# Mutations in a minibinder against the toxin RelE

The binder covered a surface of the bacterial addiction module toxin RelE made up of strands, neighboring helices and short loops, where hydrophobic side chains lie among charged ones. All structures here were computed, and every gain, loss or neutral effect was an estimate rather than a measurement.

Target sequence: MSWKWCFTEKSENQFRKLDKAIRKRVINKLDLWCKSEKPLNFAESLVNSELGSYRFRVGDWRIIIDVEEEMIVILSVGHRREIYK

Starting binder, 94 residues: MSEIDEYLDRVDAHLDAAYARMLARMSPEERAEFERHRRYLRELIRRGAGDGRRPSRRVRRQLPLLQRYYRSMRSYMLRFSDDYGLPYLELPPQ

Backbone model:
Amino acid sequence: MSWKWCFTEKSENQFRKLDKAIRKRVINKLDLWCKSEKPLNFAESLVNSELGSYRFRVGDWRIIIDVEEEMIVILSVGHRREIYK
Amino acid sequence: MSEIDEYLDRVDAHLDAAYARMLARMSPEERAEFERHRRYLRELIRRGAGDGRRPSRRVRRQLPLLQRYYRSMRSYMLRFSDDYGLPYLELPPQ
């Protein structure tokens, strides 16, 4: 069984605002991580964060997620300077 | 056939039509993986509808059960789009 990922409506709208080059990098990284037995090894745990449970990095961009079984649910995507509130 | 299965069949029909070009680009192996993904999502929906394992409150608020199926299928198609964006999608069915 392999890992999967999906956007929410909110995070999809954020993703659409990214340049094509960044969108490509994000998709390629998500696919690569999900082919791993332990995708969360590539993420940092967010302790007591209302933003989400984990964070991935793609250059200056951040991907905040929750996990449902073996599904990565992308809660937000944004520049490192703007994604933390 | 349950009401949930009938609804998911209608969703599949609309997505298959909207993403026909991307589906046609799939190799046989990619198509098999796509069908496994579809089956996985249907089981996830059935478990949620049957009060099985529940996602986090954040996920439930942002990704209602039936939208989860739709969103996961759209997200899957991104890798087959030309511009690495979400493919053009006709308006939802009436």

Residues belong to the binder unless assigned to RelE or the target.

## Trial 1: E33L and Y84R

The predicted interface for E33L with Y84R was far worse than that of the starting design. Y84, in a loop, had rested against target R23, whereas E33 in helix 2 had no steady partner. The variant could not be placed reliably, so repulsion between the arginines remained only a possibility.

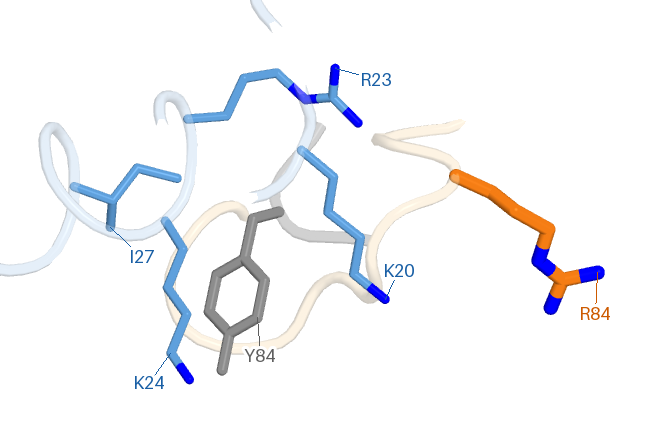
Y84R laid onto the earlier pose near target K20, R23 and K24, with the old side chain gray, the new one orange and target residues blue. Here and below, any dashes link polar atoms that lie close in one sampled model; some don't hold up in repeat predictions, and the text doesn't count them.

## Trial 2: H37D and L86H

H37D and L86H, placed in the starting design, seemed unfavorable to modelled binding. H37 in helix 2 had lain against target K4, and loop residue L86 had grazed target R16. Aspartate might have been expected to suit lysine, and no dependable structure emerged to explain the loss.

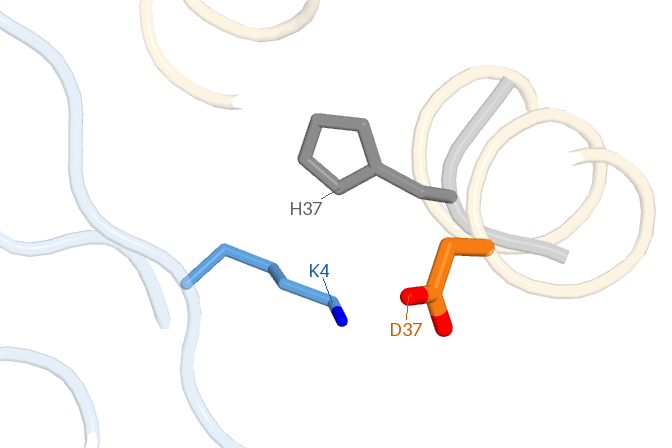
H37D beside target K4.

## Trial 3: R71Y and S75L

With R71Y and S75L, predicted binding came out far weaker than for the start. In helix 3, R71 had formed salt bridges with target E9 and E12, while S75 had nestled against target W5 and C6 and hydrogen-bonded to the backbone of target F7. The new pose was uncertain, but tyrosine lacks arginine's charge, and leucine is bulkier than serine and has no hydroxyl.

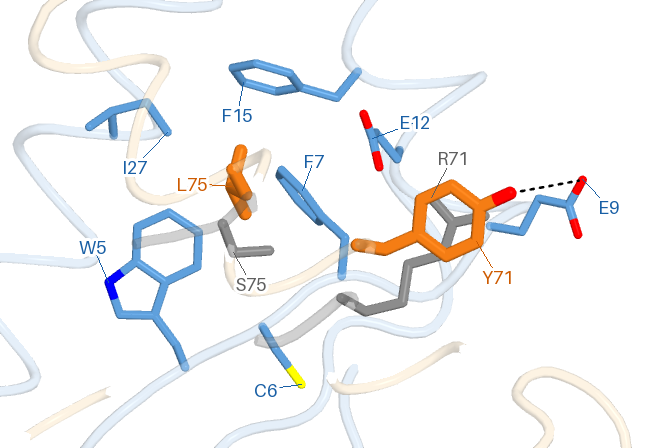
R71Y and S75L with target W5, C6, F7, E9 and E12.

## Trial 4: G48Y, R58E and L86I

G48Y, R58E and L86I modified the starting binder, and its computed affinity fell sharply. Loop residue R58 had made a hydrogen bond to target S53 and a salt bridge to target D66; G48 and L86 had made little or no contact. Without a trustworthy pose, no single mutation could be blamed.

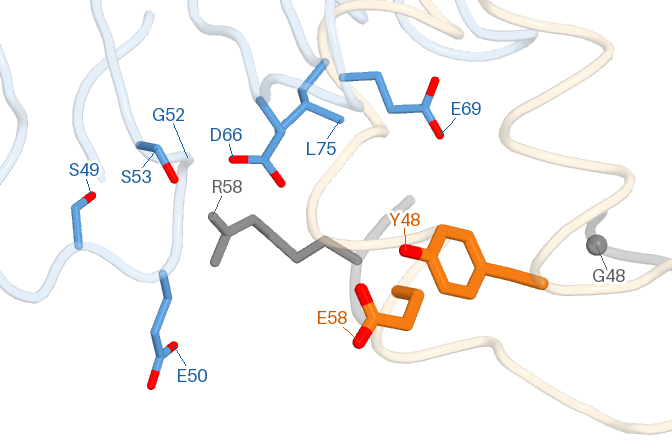
R58E and G48Y laid onto the earlier pose near target S53, D66 and E69.

## Trial 5: Q62F and Y84D

The modelled interface for Q62F with Y84D was worse than the starting one. Loop residue Q62 had only brushed target T8 and L75. Losing the Y84 ring beside target R23 may have mattered, but the new arrangement was unresolved.

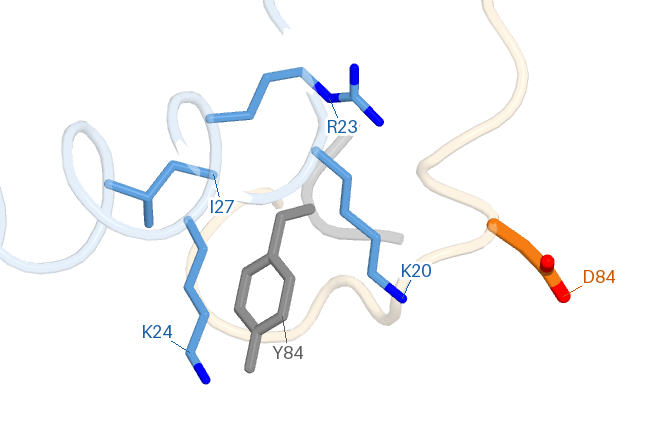
Y84D laid onto the earlier pose near target K20, R23 and K24.

## Trial 6: R71L and S75T

In the starting design, R71L and S75T appeared unfavorable to predicted binding. Leucine could not keep the salt bridges to target E9 and E12. Threonine retained a hydroxyl, but its extra methyl may have crowded the target strand. No reliable pose separated these possibilities.

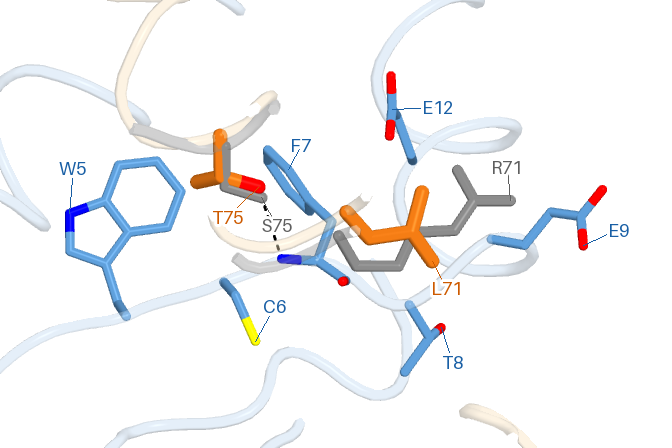
R71L and S75T with target W5, C6, F7, E9 and E12.

## Trial 7: H37D, S75T and Y84E

With H37D, S75T and Y84E, computed binding came out weaker than for the start. The original residues had touched three separate patches, around target K4, F7 and R23. The variant's placement was uncertain, leaving the cause open.

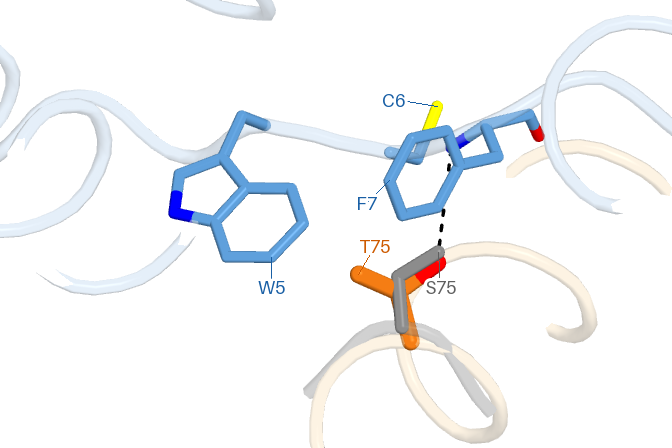
S75T beside target W5, C6 and F7.

## Trial 8: R74F, L78I and R79Y

When R74F, L78I and R79Y altered helix 3 of the starting binder, its expected affinity dropped steeply. R74 and R79 had paired with target E12 and D31, respectively, and L78 had leaned on target F7 and F15. No convincing complex emerged, although removing two charges that faced acidic partners plausibly contributed.

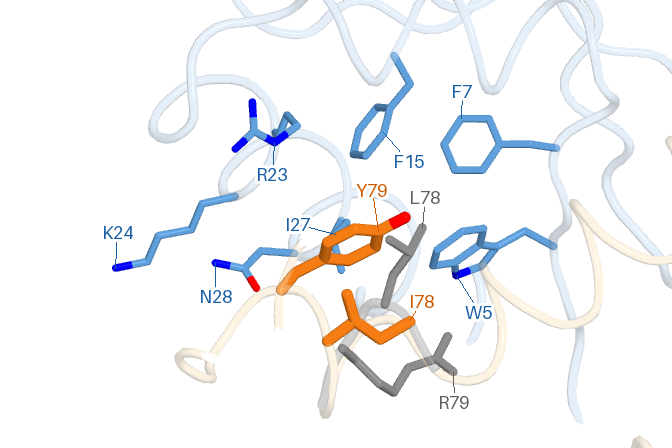
R79Y and L78I laid onto the earlier pose near target F7, F15 and I27.

## Trial 9: R58E, S75T and D83E

The computed interface for R58E, S75T and D83E was far worse than the starting one. Loop residue D83 had lacked a steady partner, so suspicion fell on the charge reversal near target D66 and the added methyl near target F7. The structure was too uncertain to confirm either.

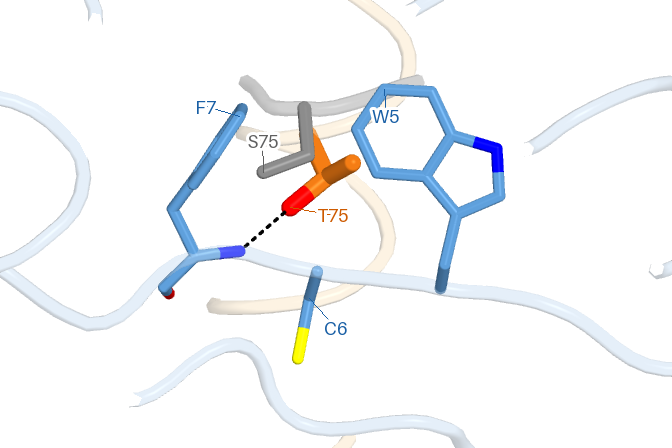
S75T with target W5, C6 and F7.

## Trial 10: P55M and S75L

P55M and S75L seemed strongly unfavorable to the starting design's predicted binding. P55 had sat against target E68 and may have stiffened its own loop. The variant had no well-defined pose, but another loss involving S75 suggested that its site had little spare room.

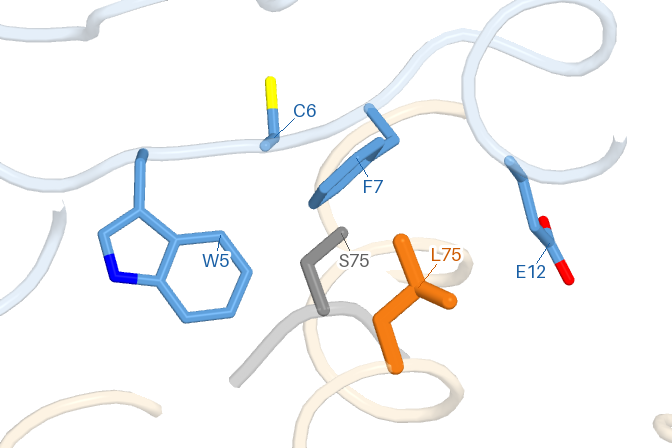
S75L near target W5, C6, F7 and E12.

## Trial 11: H37D and R71L

With H37D and R71L, modelled binding came out weaker than for the start, which remained the best design so far. D37 gained a salt bridge to target K4, while L71 lost those to target E9 and E12 and only skimmed target C6 through E9. The new charge pair apparently did not offset what was given up.

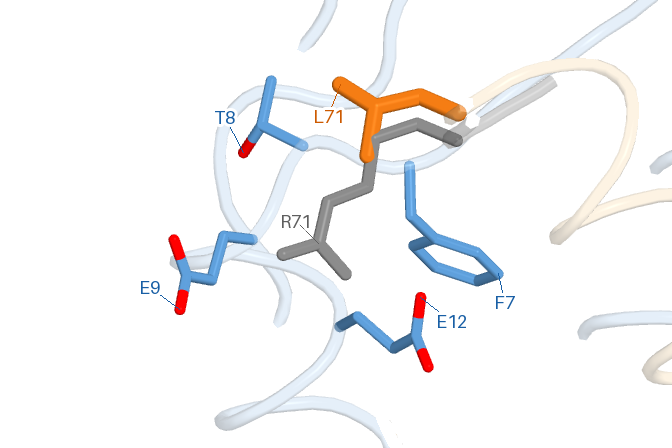
R71L near target F7, T8, E9 and E12.

## Trial 12: G48I, R68L and R71L

G48I, R68L and R71L modified the starting binder, and its predicted affinity rose. I48 in helix 2 reached target E69, where glycine had made no steady contact. In helix 3, R68L traded a salt bridge with target E68 for contact with target M71, which S72 now also met. L71 again made only glancing contact. Nonpolar packing probably outweighed the lost salt bridges, though no mutation was isolated. All three were carried forward.

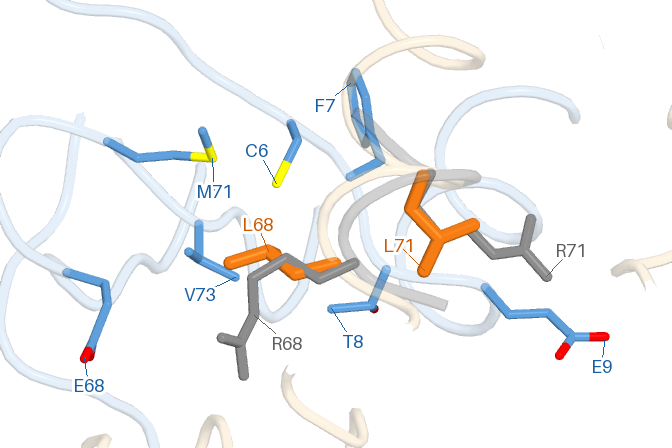
R71L and R68L with target C6, E9, E68 and M71.

## Trial 13: Y40R and D51R

The predicted interface for Y40R with D51R, both in helix 2, was better than that of the best design so far. D51 had been near the like-charged target E69, whereas R51 formed salt bridges with target E69 and E70. Y40 had touched target M1 and K4 and hydrogen-bonded to the backbone of target S2; R40 merely grazed that lysine. The charge reversal therefore seemed the likelier benefit, but this was not tested alone. Both mutations were carried forward.

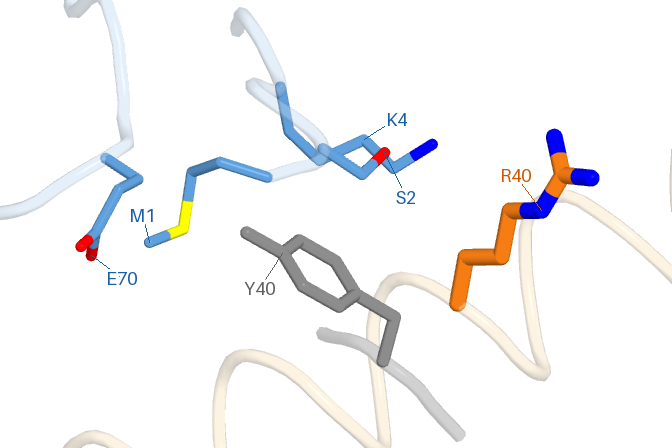
Y40R near target M1, S2, K4 and E70.

## Trial 14: R58E, D82E and Y84E

R58E, D82E and Y84E, placed in the best design so far, seemed inconsequential for computed binding. E58 exchanged the salt bridge with target D66 for hydrogen bonds to target S53 and Y54. Loop residue E82 paired with target K20, while E84 lost the backbone hydrogen bond that Y84 by then made to target R16. Gains and losses may have cancelled, and the mutations were not kept.

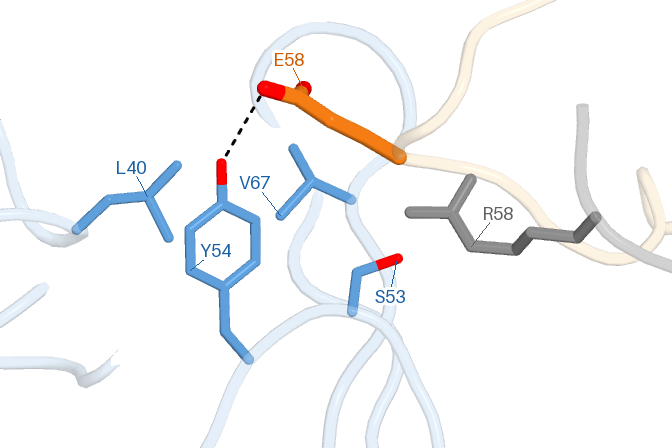
R58E near target S53 and Y54, with the old binder laid onto the new pose.

## Trial 15: G52H, R79Y and D82K

With G52H, R79Y and D82K, predicted binding came out far weaker than for the best design so far. Y79 still touched target I27 and D31 but lacked the salt bridge, and neither H52 nor K82 found a steady partner. S75 lost contact with target W5, although Y76 gained it and Y88 met target E12. The missing salt bridge may have been costly, as may a lysine near the basic target K20 and R23.

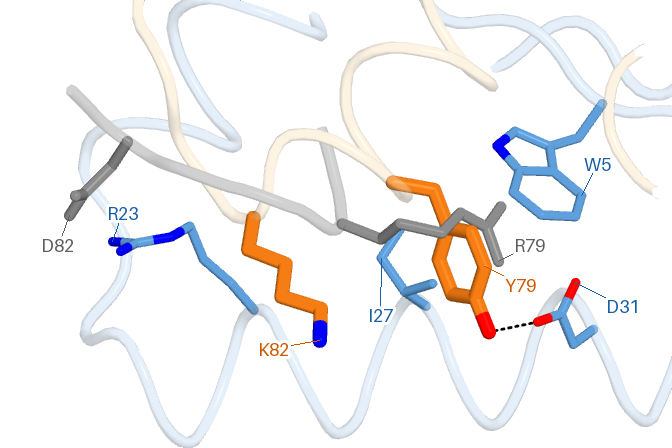
R79Y and D82K with target W5, R23, I27 and D31.

## Trial 16: L68K and D82I

When L68K and D82I altered the best design so far, its modelled affinity fell sharply. K68 kept contact with target M71 and added a salt bridge to target E68, while D82I removed only a faint contact with target R23. These contacts did not explain so large a loss; partly burying a charge or removing an acid near a basic patch might have contributed.

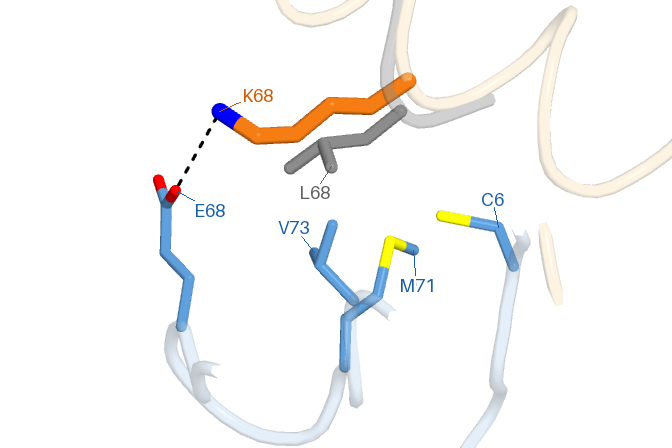
L68K with target C6, E68, M71 and V73.

## The final design and what RelE wants from a binder

The overall best design came from trial 13 and carried Y40R, G48I, D51R, R68L and R71L. It was predicted to bind far better than the start, with a confidently modelled interface.

Final sequence: MSEIDEYLDRVDAHLDAAYARMLARMSPEERAEFERHRRRLRELIRRIAGRGRRPSRRVRRQLPLLQLYYLSMRSYMLRFSDDYGLPYLELPPQ

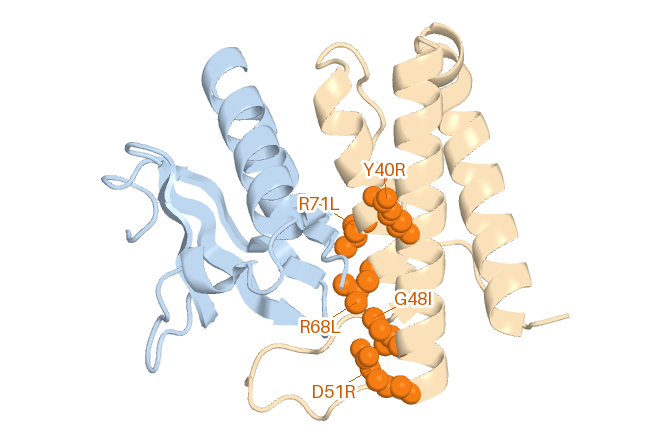
The final complex, with RelE pale blue, the binder pale orange and side chains that differ from the start as orange spheres.

The predictions favored nonpolar side chains over the target's strands and the adjoining loop: L44 and L68 against target M71, L63 against target V73, and I48 against target E69. Further along helix 3, they favored a small hydrogen-bonding residue, S75, at the backbone of target F7, and a hydrophobic one, L78, against target F7 and F15. Around this core, arginines matched the target's acids, notably R51 with target E69 and E70, R74 with target E12, and R79 with target D31.

The predictions argued against enlarging S75, or placing aspartate at 37, tyrosine at 79, lysine at 68 or a nonacidic residue at 82, although each was tried only alongside other mutations. R58E, R71L and Y84E had mixed outcomes, so their value appeared to depend on the rest of the binder.